# Minibinder variants against an archaeal Toprim domain-containing protein

The target was a Toprim domain-containing protein from Archaea.

Target sequence: MVMKFNPNLKQDLEKFKSYSIIVEGKKDVAVLKNYGFEKVYAIHATGVPIRERVEQIALEIDKKDKVCILTDLDKKGKKLYLLVKPMFQELGFHLDSSLRGILIKSQISHIEGLSNFLDKVENIG

Starting binder sequence: YTPVQEADRNRRRKAAMVRAIRARLAKARREGDLPPPQVRFFERMLERHQREHREYTALWRLLKRSQAGQ

All structures and binding outcomes described here were predicted computationally, and none was measured in an experiment.

## The face opposite target E55

The first mutant carried M17→H in helix 1 of the binder, where the methionine lay against target E55, Q56 and L59. Predicted affinity was far lower than for the starting design, which remained the parent. The mutant could not be placed on the target with confidence. A rigid, polar ring may have been a poor substitute for a flexible, nonpolar chain.

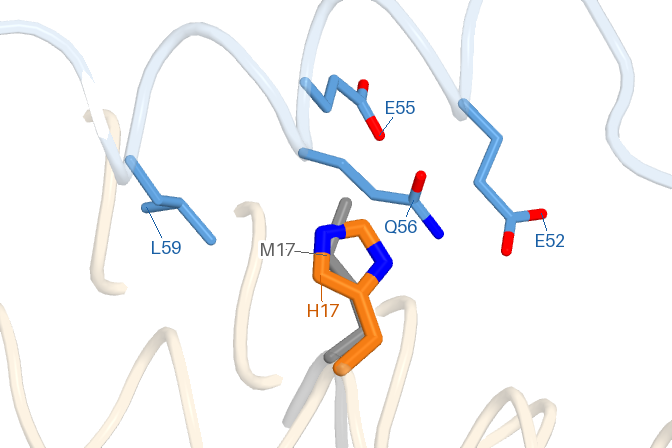
Binder swap M17→H near target E52, E55, Q56 and L59, with the old side chain in gray, the new one in orange and target residues in blue. In every panel, a dashed line is a polar contact in that particular model; only those that persist from model to model count as bonds in the text.

In binder helix 2, M45→Y was paired with R48→Y. M45 had rested on target E55, while R48 formed a salt bridge with that glutamate and sat near the like-charged target R51. The pair was expected to reduce affinity greatly and was dropped. No reliable binding geometry emerged. Crowding by two aromatic rings or loss of the salt bridge could have been responsible.

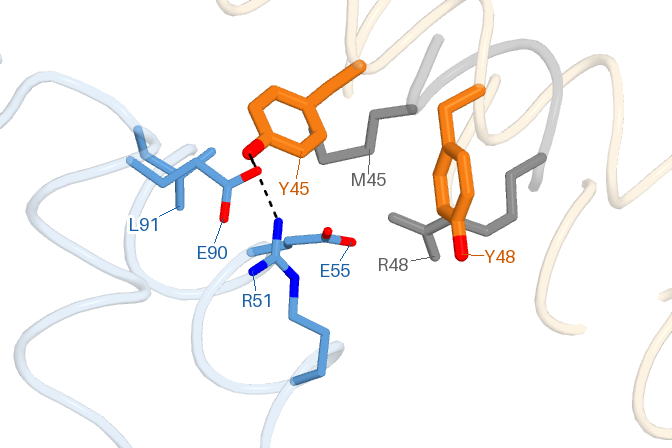
Binder swaps M45→Y and R48→Y with target R51, E55, E90 and L91.

The single swap M45→A cut the same methionine, which lay against target E55, back to a methyl group. This mutant was far superior by the score and became the parent. A45 only grazed E55, but other contacts shifted: binder R13 gained a hydrogen bond to the backbone of target G47, binder Q38 met target L91, and binder M17 exchanged target L59 for E52. Less bulk at position 45 probably let both helices settle differently against the target.

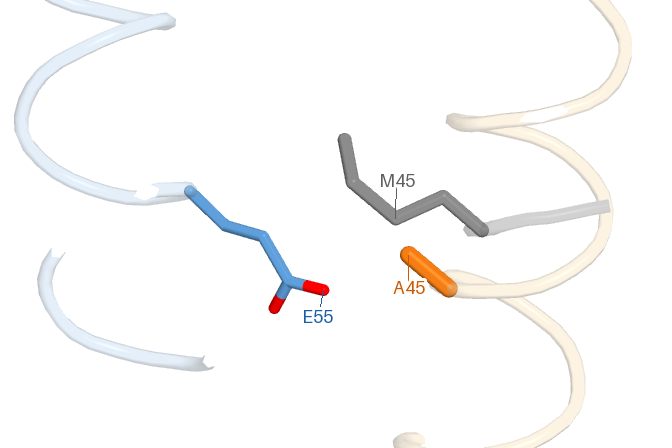
Binder swap M45→A beside target E55.

## The surface around target L59 and L91

F42→Q replaced a ring in binder helix 2 that contacted target L59 and L91. Predicted affinity fell sharply, and F42 was retained. Q42 kept only a marginal contact with L59. Among other shifts, binder I21 reached target L59, and binder R13 lost its backbone hydrogen bond. A polar amide was presumably unable to cover the two leucines as the phenyl ring had.

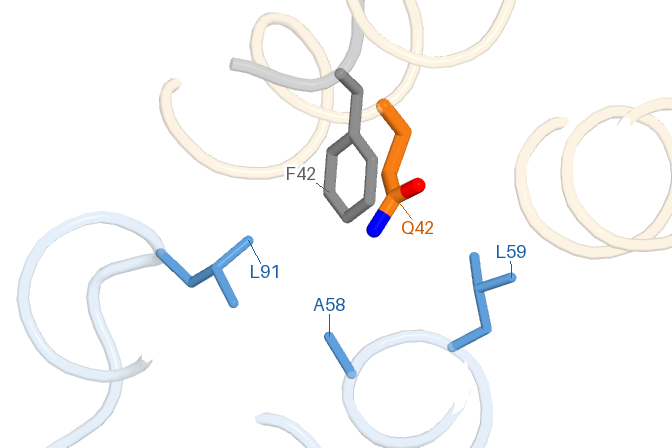
Binder swap F42→Q with target A58, L59 and L91.

One turn earlier in the binder helix, Q38→I altered a residue that touched target L91 and G92. The mutant was inferior to the parent by the score and was set aside. I38 contacted L91 alone, while binder R9 gained a hydrogen bond to the backbone of target T46 and binder M17 regained target L59. These contacts did not explain the decline, although a β-branched side chain may have fitted poorly here.

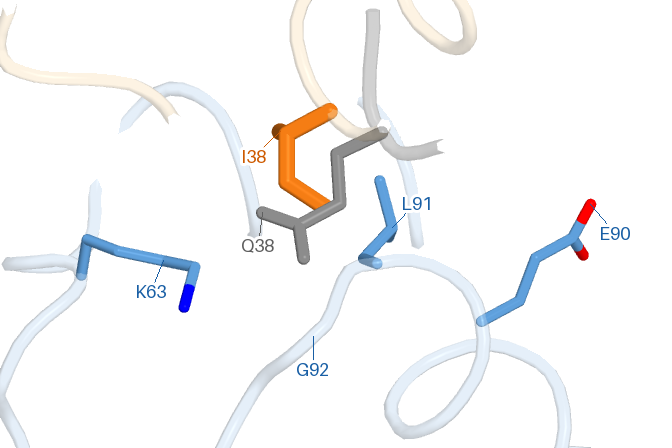
Binder swap Q38→I with target K63, E90, L91 and G92.

M17→S shortened the binder methionine, which in this parent lay across target E52, E55 and Q56. The swap was expected to reduce affinity severely and was not kept. The complex was too uncertain for contacts to be assigned, but serine was probably too short and polar to cover the same surface.

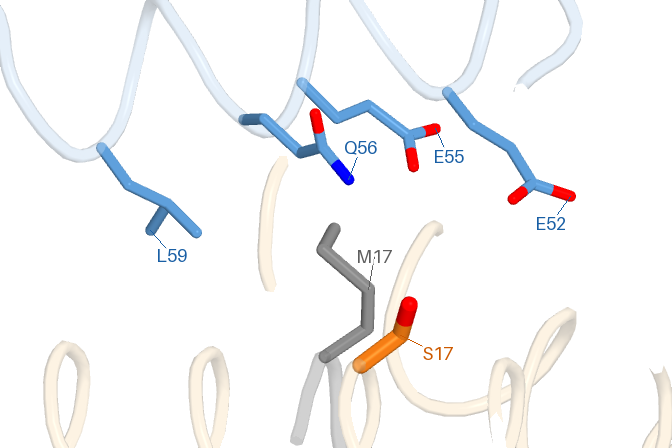
Binder swap M17→S facing target E52, E55, Q56 and L59.

With Q38→L, another aliphatic residue replaced the binder glutamine next to target L91 and G92. Predicted affinity was much lower, so the parent stood. L38 touched target K63 and L91, and binder M17 and I21 both gained target L59. However, binder F41, F42 and M17 lost their contacts with target E90, L91 and E52, respectively. The leucine may have made room for itself by displacing more useful interactions.

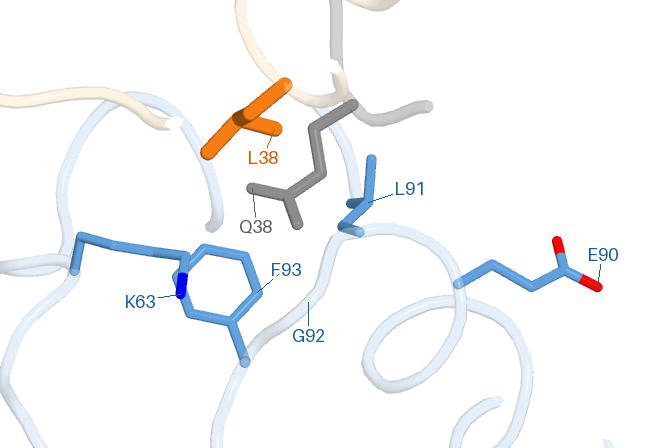
Binder swap Q38→L with target K63, E90, L91, G92 and F93.

M17→R put a positive charge where the binder methionine met target E52, E55 and Q56. By the score this mutant was far inferior, and it was discarded. Despite the nearby glutamates, no dependable bound arrangement was found. The site seemed to favor nonpolar packing over an additional charge.

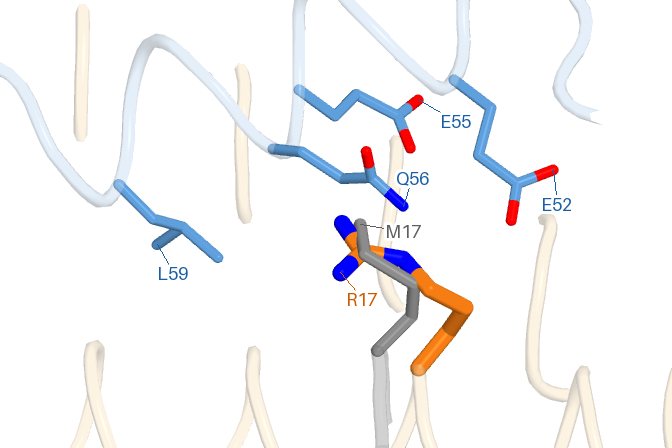
Binder swap M17→R facing target E52, E55, Q56 and L59.

In binder helix 2, F41→T removed a ring that lay against target E55, E90 and L91. The swap was expected to enhance affinity and joined M45→A in the parent. T41 still touched E90 and L91 and added a hydrogen bond to the E90 backbone, while binder L34 came against target K63. A small hydroxyl-bearing residue probably suited this spot because it combined packing with a polar contact to the main chain.

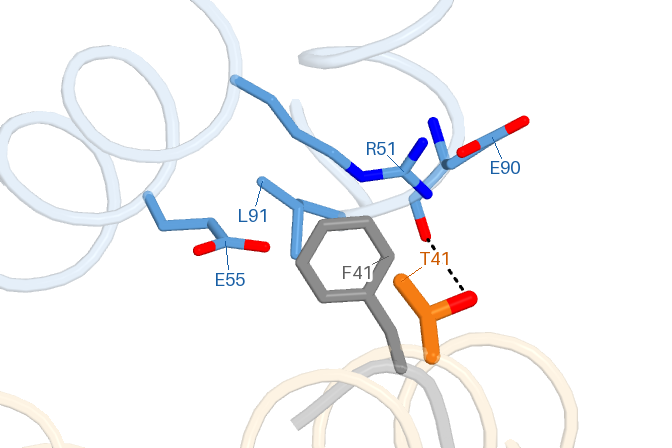
Binder swap F41→T with target R51, E55, E90 and L91.

M17→S was then made in the new parent, whose methionine spanned target E52, E55, Q56 and L59. Predicted affinity was again far lower, and M17 stayed. This time S17 formed a hydrogen bond to target E52, which apparently could not make up for the lost packing along the target helix.

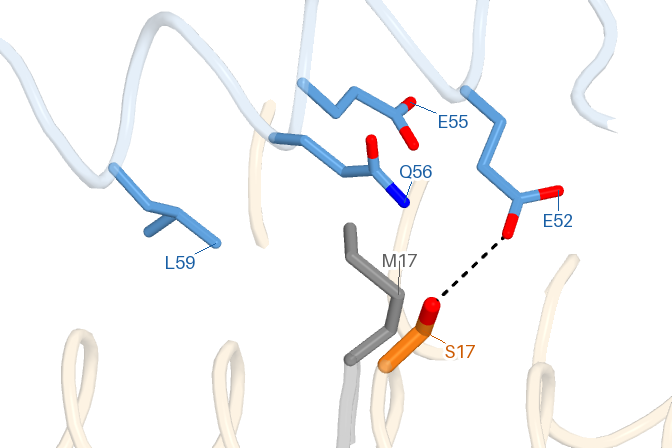
Binder swap M17→S with target E52, E55, Q56 and L59.

## The binder termini and the edge near target G92

Q67→G changed a residue near the binder's C-terminus that had no persistent contact with the target. Predicted affinity was essentially unchanged, and the parent kept Q67. The glycine made no lasting contact either, suggesting that this end of helix 2 mattered little to the interface.

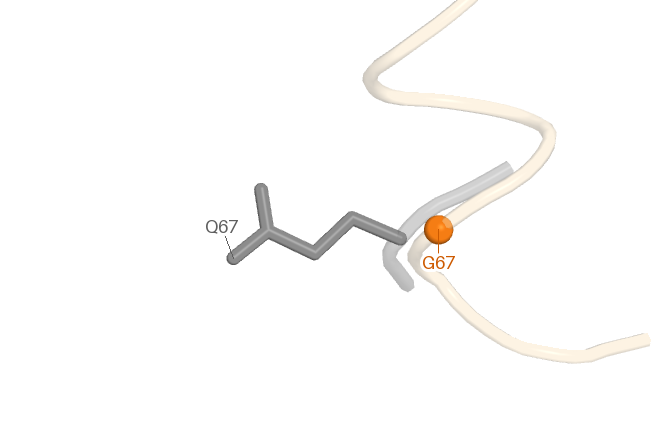
Binder swap Q67→G, with no target residue near enough to be shown.

The next mutant combined Y1→M with Q38→A. Binder Y1 had no consistent partner on the target, whereas Q38 touched target L91 and G92. Predicted affinity was higher, and both swaps were carried forward. M1 remained unengaged, and A38 rested on L91 alone. Given the isoleucine and leucine results, reduced bulk at position 38 was a plausible explanation, but neither swap was tested alone.

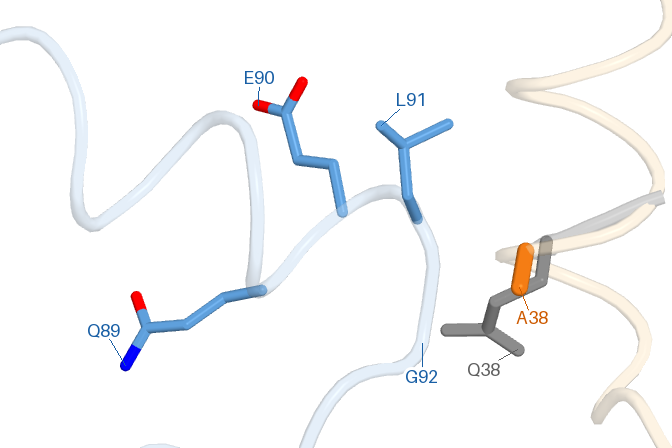
Binder swap Q38→A with target Q89, E90, L91 and G92.

## The charged patch around target E52 and its flanks

R13→S in binder helix 1 was made together with D33→W in the loop between the helices. R13 had lain against target E52 and formed a salt bridge with it, while D33 only brushed target K63. The mutant was far inferior by the score and was not adopted. S13 had no stable contact, W33 leaned on K63, and binder R24 gained a hydrogen bond to the backbone of target A58. Binder M17 lost target E52, and binder L34 lost K63. A weaker hold on E52 was a likely cause, though the tryptophan may also have contributed.

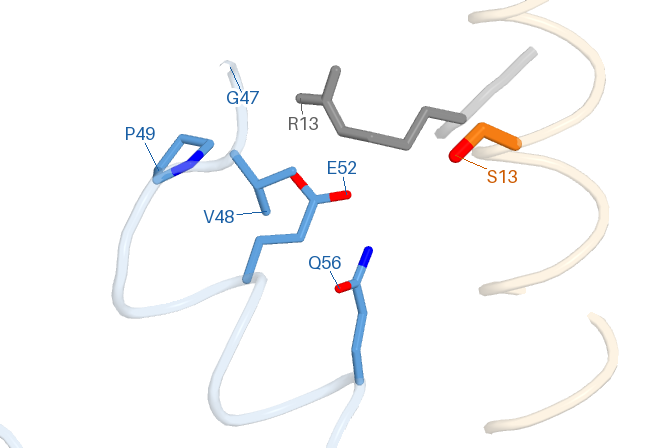
Binder swap R13→S with target G47, V48, P49, E52 and Q56.

K14→R preserved the charge of a binder lysine in helix 1 that formed a salt bridge with target E52. The swap was expected to reduce affinity, so the lysine was kept. R14 maintained the bridge and binder R13 gained a hydrogen bond to the backbone of target G47, but binder M17 lost contact with E52. The larger guanidinium group may have disturbed packing around that glutamate.

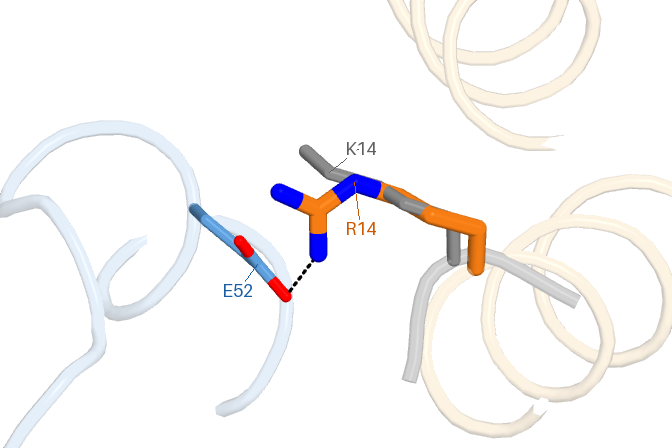
Binder swap K14→R beside target E52.

Also in binder helix 1, R9→N was combined with M17→T. R9 had only skimmed target T46, whereas M17 covered target E52, E55, Q56 and L59. Predicted affinity dropped steeply, and neither swap was retained. N9 had no regular partner, and T17 scarcely reached E52. The other position 17 mutants pointed to loss of the methionine as the likely cause, although the effect of R9→N was not separated.

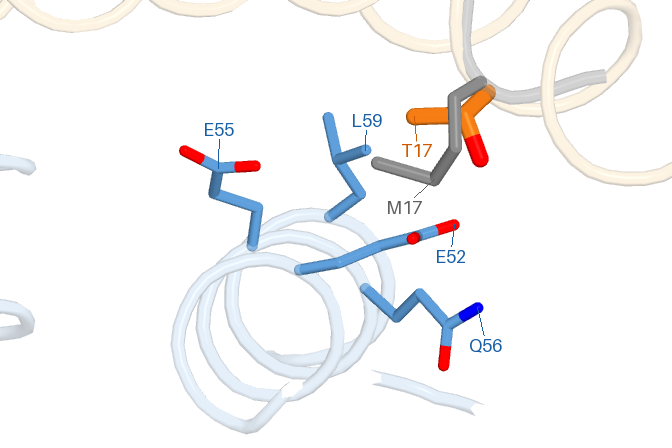
Binder swap M17→T facing target E52, E55, Q56 and L59.

T41→M and R48→E were introduced together in binder helix 2. T41 had touched target E90 and L91 and hydrogen-bonded to the E90 backbone. R48 had formed a salt bridge with target E55 while lying against the like-charged target R51. The mutant was inferior by the score, leaving the parent unchanged. M41 kept only the packing against E90, and E48 formed a salt bridge with R51. The new charge pair may not have offset the lost interactions, but the share of each swap was unresolved.

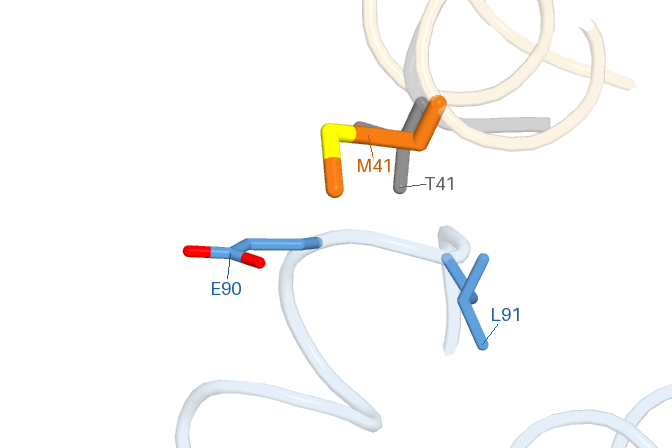
Binder swap T41→M with target E90 and L91.

## The interface as a whole

The best design carried Y1→M, Q38→A, F41→T and M45→A. Its predicted affinity was far higher than that of the starting design, and its interface was modelled with confidence.

Best binder sequence: MTPVQEADRNRRRKAAMVRAIRARLAKARREGDLPPPAVRTFERALERHQREHREYTALWRLLKRSQAGQ

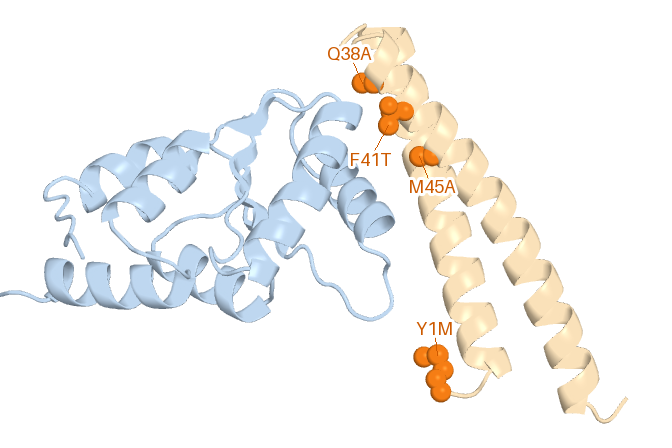
The whole complex, with the target in pale blue, the binder in pale orange and side chains that differ from the starting design as orange spheres.

On binder helix 1, the predictions favored methionine at position 17, lying across target E52, E55, Q56 and L59. Beside it, binder R13 and K14 formed salt bridges with target E52, with lysine preferred to arginine at position 14. On helix 2, they favored the hydrophobic ring of F42 over target L59 and L91, and a small hydrogen-bonding threonine at position 41 against target E90. Alanine was preferred at binder position 45, and probably at 38, where it was tested only alongside another swap.

The remaining contacts were modelled but not probed individually. Binder I21 and R24 rested on target L59, and binder L34 on target K63. Binder R48 and H49 made a salt bridge and a hydrogen bond, respectively, to target E55, and H49 also touched target E52.

The predictions argued against short, polar or charged replacements for binder M17, a polar amide at position 42, branched aliphatic residues at 38 and bulk at 45. Less directly, since the evidence came from double mutants, they also argued against giving up the arginine salt bridges to target E52 and E55.